# Designing a minibinder against the DUF4369 domain-containing protein of Prevotella micans

Target sequence: MKLLPLLALVLLIASCSSRPTFRIEGAVLPGIREGQTIYLVPEQNANRSNVDSTIVKNGRFHFEGDTERVSIIRLPIMNRLDAQELLVVTEPGVINATIGKTSSVGGTPQNRIMAQWQDAIIKRNLVASHFMNERRKGFPGRDSIRLKTILDSTQQASTELTKQIISKNRGTTIANFLNRLTGL

Starting binder sequence: MSFSLSKKGLKKLSKKFARQQKKAIEAYDTDTLDWWIYSDEAFIAGLKLQMLGFSDEELEELYEKYKD

Predicted complex (target, then binder):
Amino acid sequence: MKLLPLLALVLLIASCSSRPTFRIEGAVLPGIREGQTIYLVPEQNANRSNVDSTIVKNGRFHFEGDTERVSIIRLPIMNRLDAQELLVVTEPGVINATIGKTSSVGGTPQNRIMAQWQDAIIKRNLVASHFMNERRKGFPGRDSIRLKTILDSTQQASTELTKQIISKNRGTTIANFLNRLTGL
Amino acid sequence: MSFSLSKKGLKKLSKKFARQQKKAIEAYDTDTLDWWIYSDEAFIAGLKLQMLGFSDEELEELYEKYKD
């Protein structure tokens, strides 16, 4: 009698097919070539079985899978000025990503939050770089107080945004990541 | 800044950034899991430094200071 093996197979198939999936629909900006390798690398515990790769074809790339985590979309190691590595949350749904000198993510709820957070960090870093460059020149525009005020307010804003995201999104992948990163 | 590090903690983080970035660069041509691990560790350490207020130029200075 072979009924038991058939029943076990049916149960196994149903169990395997129940996980929701993500799909990353990616585009590249000028400066990223056709055939360029792009990696999807887990932020924690990256290894041969959980790092994925693809290539740029017709200015686009894609990834898919069934495990929700924070990951990094990256190119082979190059000067950081060539492309910005992009944090994404591999939550179920269609995730939109753009890779280039400025990168962006969206399309799903946690990735819209990740985009808001990454944009704030990028803006703060640009303000800091500008302030440092003007300080090295001796502030030729005579605007040291104005630039310092902008720097301080931008740093405060990014910290408050991070706190708000963690507080409002407890238990989510992005909130756990930001808490782990900052301790806020 | 609501998150901060001691002088010793900042030095430890800066060394981690620089040394893991150098390891990632050196391992790149092998396309092994090791370069991904090093690159992630450098990326996260760099991100923490940026959140503490370091500019990209200051990160380059920390890299040169501590990479060896």

All structures here are computed rather than measured, so every effect on binding is a prediction.

## The middle of helix 2

The first trial makes the binder substitution D40→S, which is predicted to improve binding. D40 forms a salt bridge with target R74, whereas serine only grazes target V41, I72 and R74. A carboxylate may be costly to bury beside the nonpolar valine and isoleucine, so a small neutral side chain could fit better even without the charge pair. S40 is carried forward.

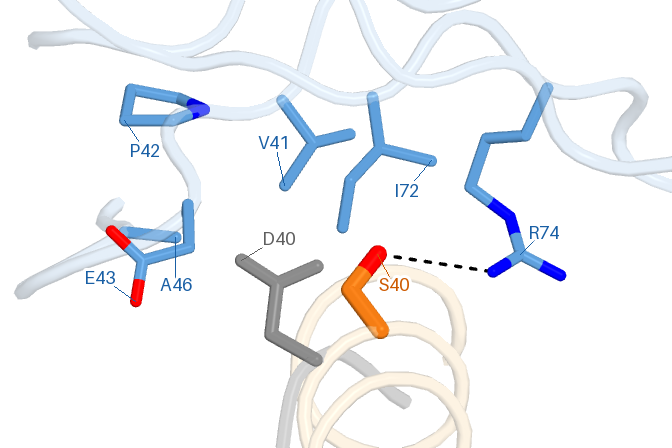
D40→S near target V41, I72 and R74, with the old side chain gray, the new one orange and target residues blue. Here and below, any dashes link polar atoms that lie close in one sampled model; only those that persist from model to model count as bonds in the text.

## The loops and the neighboring helices

F3→E with I37→M leaves predicted affinity about level with the best design so far. In the binder's N-terminal loop, F3 rests against target T182 and L184, while glutamate finds no lasting partner. Position 37 in helix 2 only brushes target A46 with either side chain. The F3 contacts appear dispensable, and neither substitution is kept.

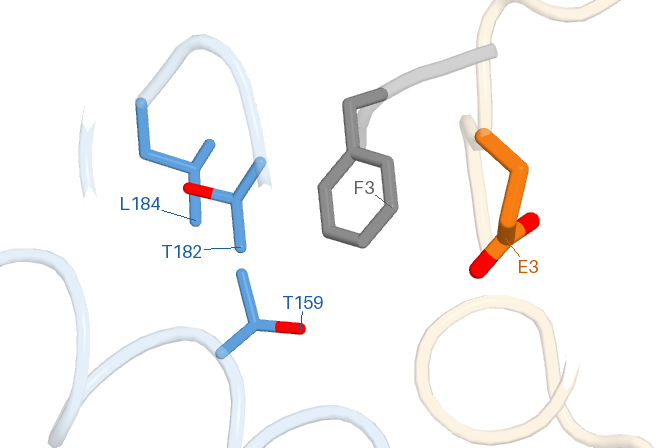
F3→E near target T159, T182 and L184.

S55→L, in the loop after helix 2, is computed to be neutral. Leucine keeps serine's contact with target A128 and also reaches target M132, but binder Q50 loses its hydrogen bond to target N125. The gains and losses may cancel, and S55 stays.

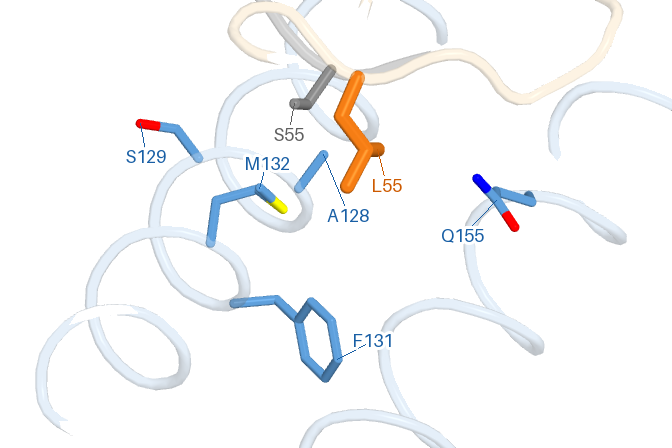
S55→L near target A128, S129 and M132.

Combining A24→G and L47→F brings a large predicted loss. L47 in helix 2 lies against target W117 and L181, and phenylalanine extends to target L87 and I121 as well, while binder M51 loses its contact with that isoleucine. Glycine gives up a faint contact with target M78. The ring may crowd the hydrophobic patch, or glycine may loosen helix 1; the trial cannot separate these effects.

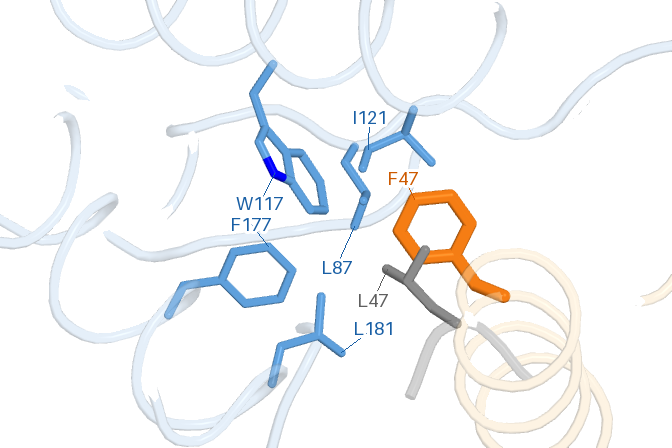
L47→F among target L87, W117, I121 and L181.

With F3→G and F17→E, the design is expected to be a much weaker binder. Position 3 lets go of target T182 and L184, and position 17 loses a marginal contact with target R80. Since the earlier loss of the F3 contacts is tolerated, another cause seems likelier: glycine's flexibility, or a charge in helix 1 where an aromatic ring may support the binder's fold.

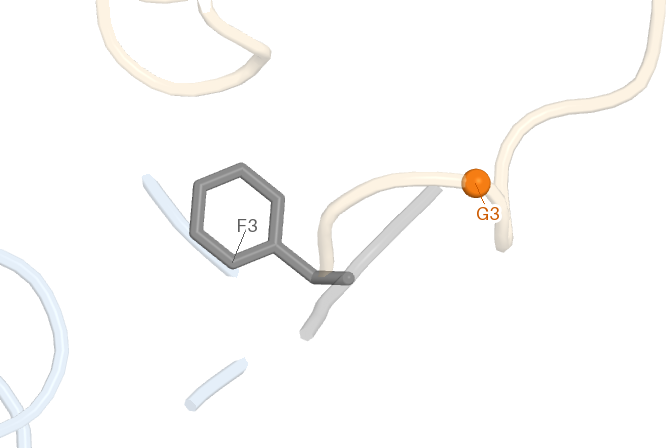
F3→G, with the old binder laid onto the new pose and no target residue close enough to draw.

F3→M with E61→N makes little difference to predicted affinity. Methionine retains the contacts with target T182 and L184 and adds target T159. In helix 3, asparagine gives up the salt bridge from E61 to target R136. Unless the substitutions offset each other, that bridge seems to matter little. Neither is retained.

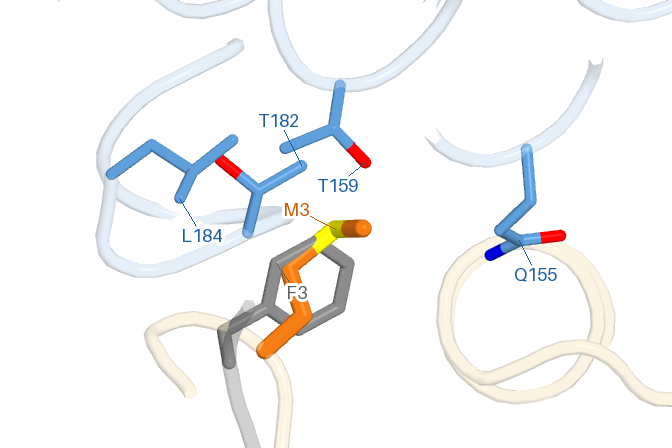
F3→M near target T159, T182 and L184.

## Along helices 1 and 2

S40→G together with K48→F is computed to be strongly unfavorable. Beforehand, S40 sits lightly against target V41, I72 and R74, and K48 leans on target L181. The variant cannot be placed reliably on the target, so there are no new contacts to interpret. Glycine in the middle of helix 2 could destabilize it, though the phenylalanine may also contribute.

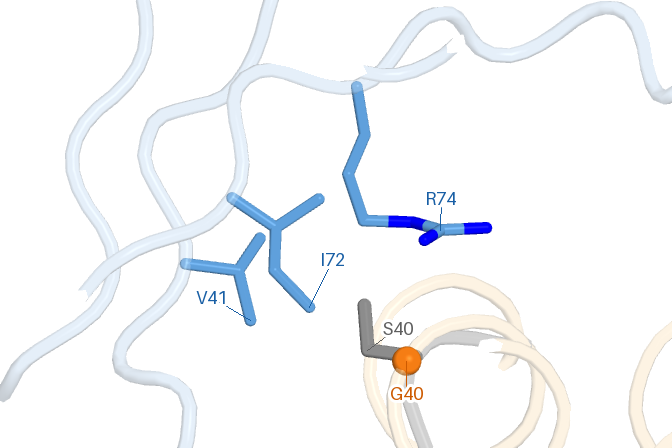
S40→G near target V41, I72 and R74.

A24→F is predicted to impair binding severely. Alanine only skims target M78, whereas the ring reaches target R74. Farther away, binder G53 and F54 lose backbone hydrogen bonds to target R124, suggesting that bulk on helix 1 shifts the whole binder. A24 stays.

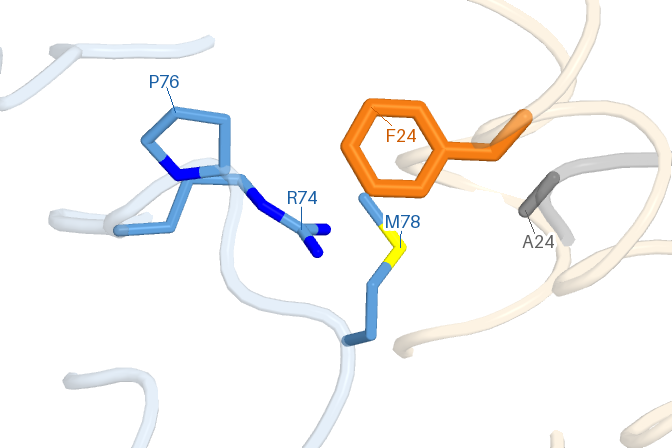
A24→F near target R74, P76 and M78.

Predicted affinity is lower with K48→Y. Tyrosine keeps lysine's contact with target L181 and adds target T182, so the local contacts do not explain the loss. Both variants with an aromatic residue here fare worse than the best design so far, and K48 remains.

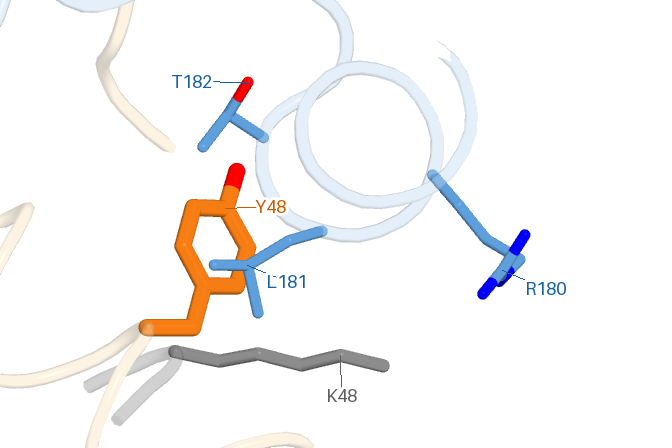
K48→Y near target R180, L181 and T182.

F17→Y leaves predicted binding essentially unchanged and is not kept. The faint contact with target R80 disappears, as it does with glutamate. This fits the idea that the ring matters more within the binder than at the interface.

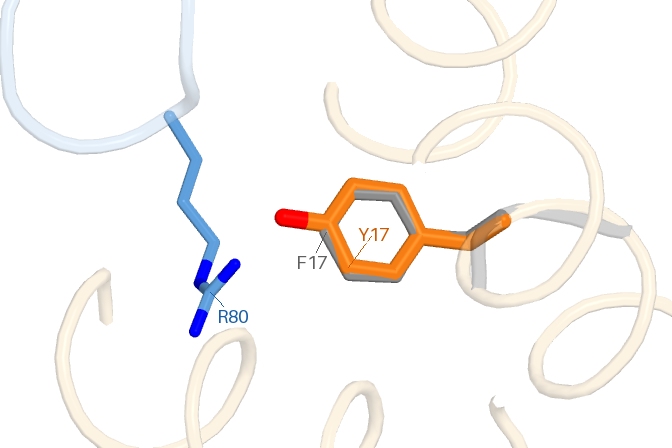
F17→Y near target R80.

## The aromatic residues of helix 2

W35→F with F43→Y gives a predicted gain. W35 spreads across target Y39, R74, L75 and P76, while the smaller F35 only grazes target L81. Y43 keeps phenylalanine's contacts with target I72, E85 and L87, and its hydroxyl may suit this partly polar site.

The surroundings also rearrange: binder D31 gains a salt bridge to target R48, binder L33 meets the same arginine, and binder T32 settles against target Y39. Removing the tryptophan may let this end of the helix reseat, but neither substitution can be credited alone. Both enter the best design so far.

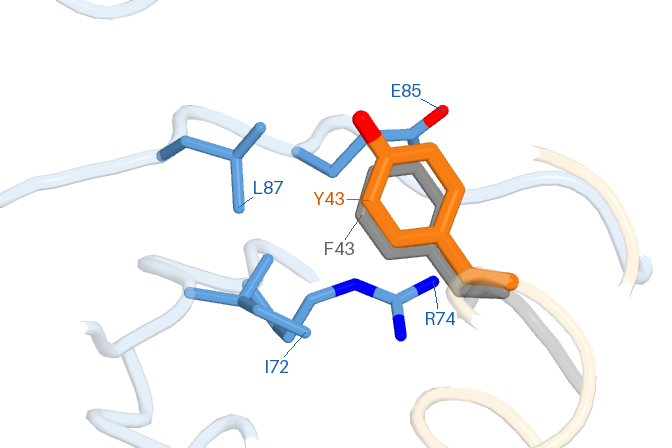
F43→Y among target I72, R74, E85 and L87.

## Helix 3

E61→W has no appreciable effect on predicted affinity. E61 now makes only a glancing contact with target R136, and tryptophan finds no steady partner. As with asparagine, the position seems peripheral, and E61 stays.

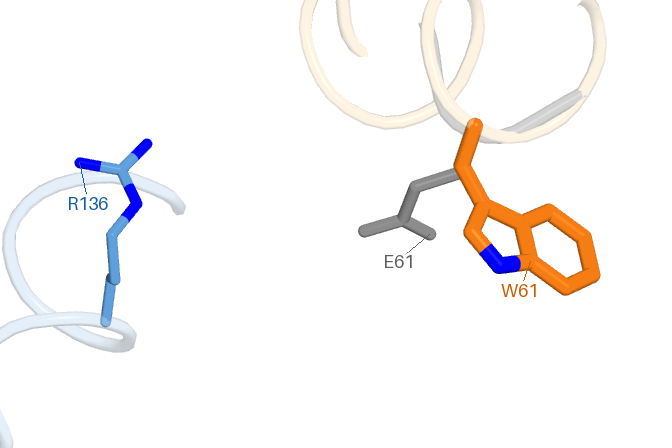
E61→W near target R136.

## Where helix 1 turns into helix 2

Y28→E produces a large predicted loss. Y28 hydrogen-bonds to the backbone of target R80 and rests on target L81; glutamate instead contacts target I77. The salt bridge from binder D31 to target R48 also disappears. A shorter, charged side chain probably cannot replace the ring against this largely hydrophobic loop, and Y28 is retained.

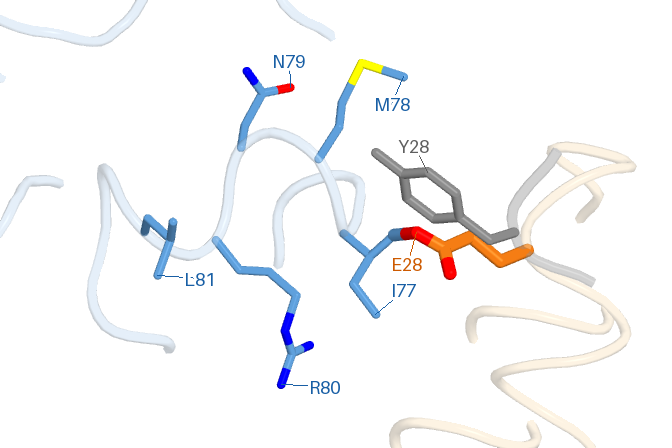
Y28→E near target I77, M78, R80 and L81.

Predicted affinity is far lower with D31→W and D34→W. Each aspartate forms a salt bridge with target R48, while neither tryptophan holds any steady contact with the target. Lost charge pairing is the likely cause, although the share of each position is unknown. Both aspartates stay.

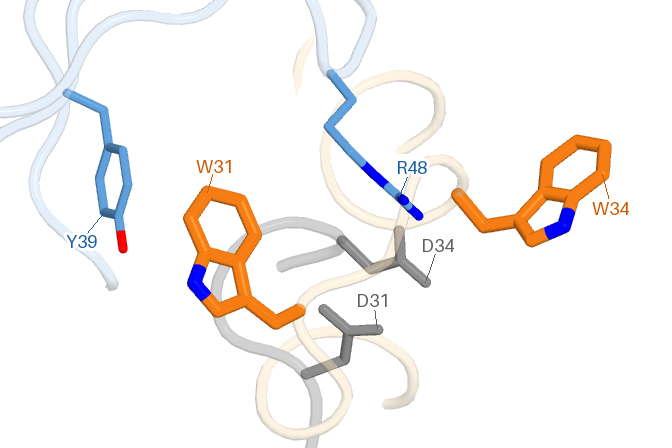
D31→W and D34→W near target Y39 and R48.

L33→D is computed to be unfavorable. Leucine lies against target R48 and V51. Aspartate touches target N47 and forms a salt bridge with target R48, plus a hydrogen bond to its backbone. However, binder D31 loses its own bridge to that arginine. The added acid may merely compete for a partner while sacrificing nonpolar contact, and L33 remains.

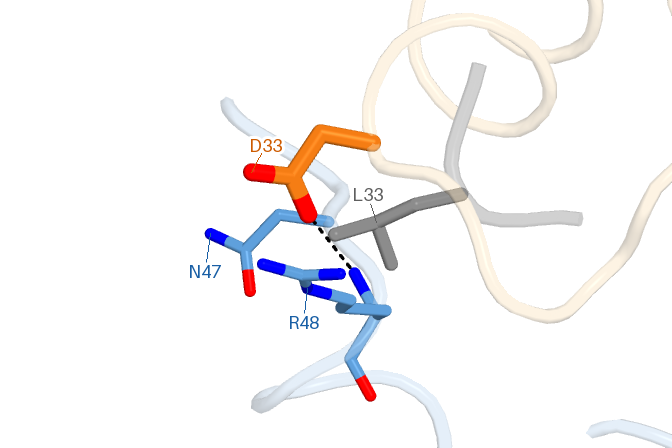
L33→D near target N47 and R48, with the old binder laid onto the new pose.

W36→F is expected to bind about as well as the best design so far. Phenylalanine preserves tryptophan's contacts with target Y39, R74, L75 and P76, exchanging target A83 for V41. The full indole ring appears unnecessary, but the substitution is not carried forward.

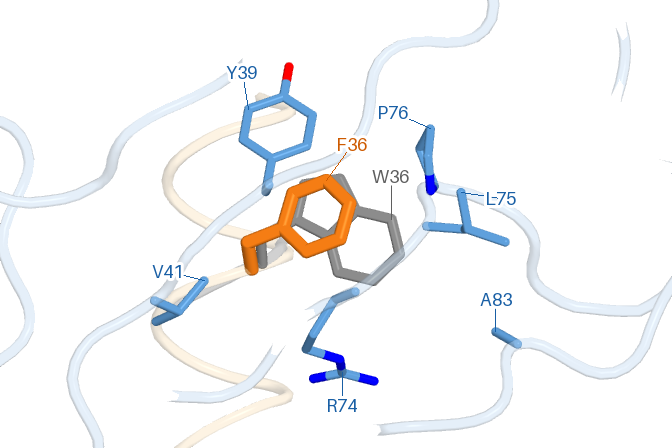
W36→F among target Y39, V41, R74, L75 and P76.

W36→I is predicted to improve binding. Isoleucine keeps the contacts with target Y39, R74 and P76 but gives up target L75 and A83. Meanwhile, binder I25 and Y28 reach target M78, and binder F35 meets target P76. A compact side chain may let its neighbors approach this loop. Phenylalanine also brings neighbors onto the loop without a predicted gain, so isoleucine's shape may matter too. I36 is kept.

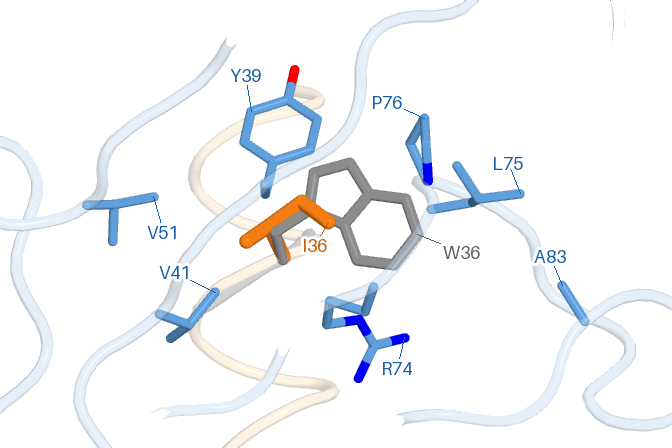
W36→I among target Y39, V41, R74 and P76.

## The whole interface

The best design overall carries W35→F, W36→I, D40→S and F43→Y. It has a confidently modeled interface and is expected to be a much stronger binder than the starting design.

Final binder sequence: MSFSLSKKGLKKLSKKFARQQKKAIEAYDTDTLDFIIYSSEAYIAGLKLQMLGFSDEELEELYEKYKD

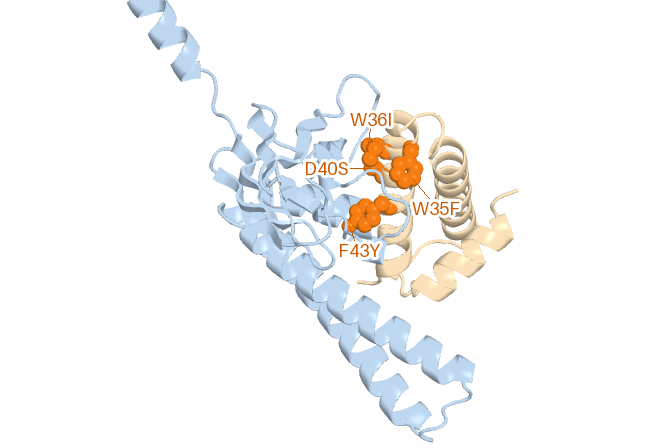
The final complex, with the target pale blue, the binder pale orange and side chains that differ from the start as orange spheres.

The predictions favor an interface carried by helix 2. Toward one end, the aliphatic side chains of binder L47 and M51 cover target W117 and L181, with binder K48 alongside. In the middle, small neutral S40 is preferred to aspartate beside target V41 and R74, and an aromatic ring at binder position 43 meets target I72, E85 and L87. Binder Y43 and F35 are supported only as a pair.

At the other end, the predictions favor isoleucine over an aromatic ring at binder position 36, against target Y39, R74 and P76. They also favor keeping aromatic Y28 against target I77 and M78, acidic D31 and D34 paired with target R48, and nonpolar L33 beside target V51. Binder positions 3, 55 and 61 appear more tolerant.

Substitutions to avoid are a bulky ring at binder position 24, tyrosine at 48, and acids at 28 or 33. Glycine within the helices, a charge at 17 and phenylalanine at 47 or 48 are also suspect, though each appears only alongside another substitution. Overall, the models favor side chains that fit with their neighbors over those that simply touch more of the target.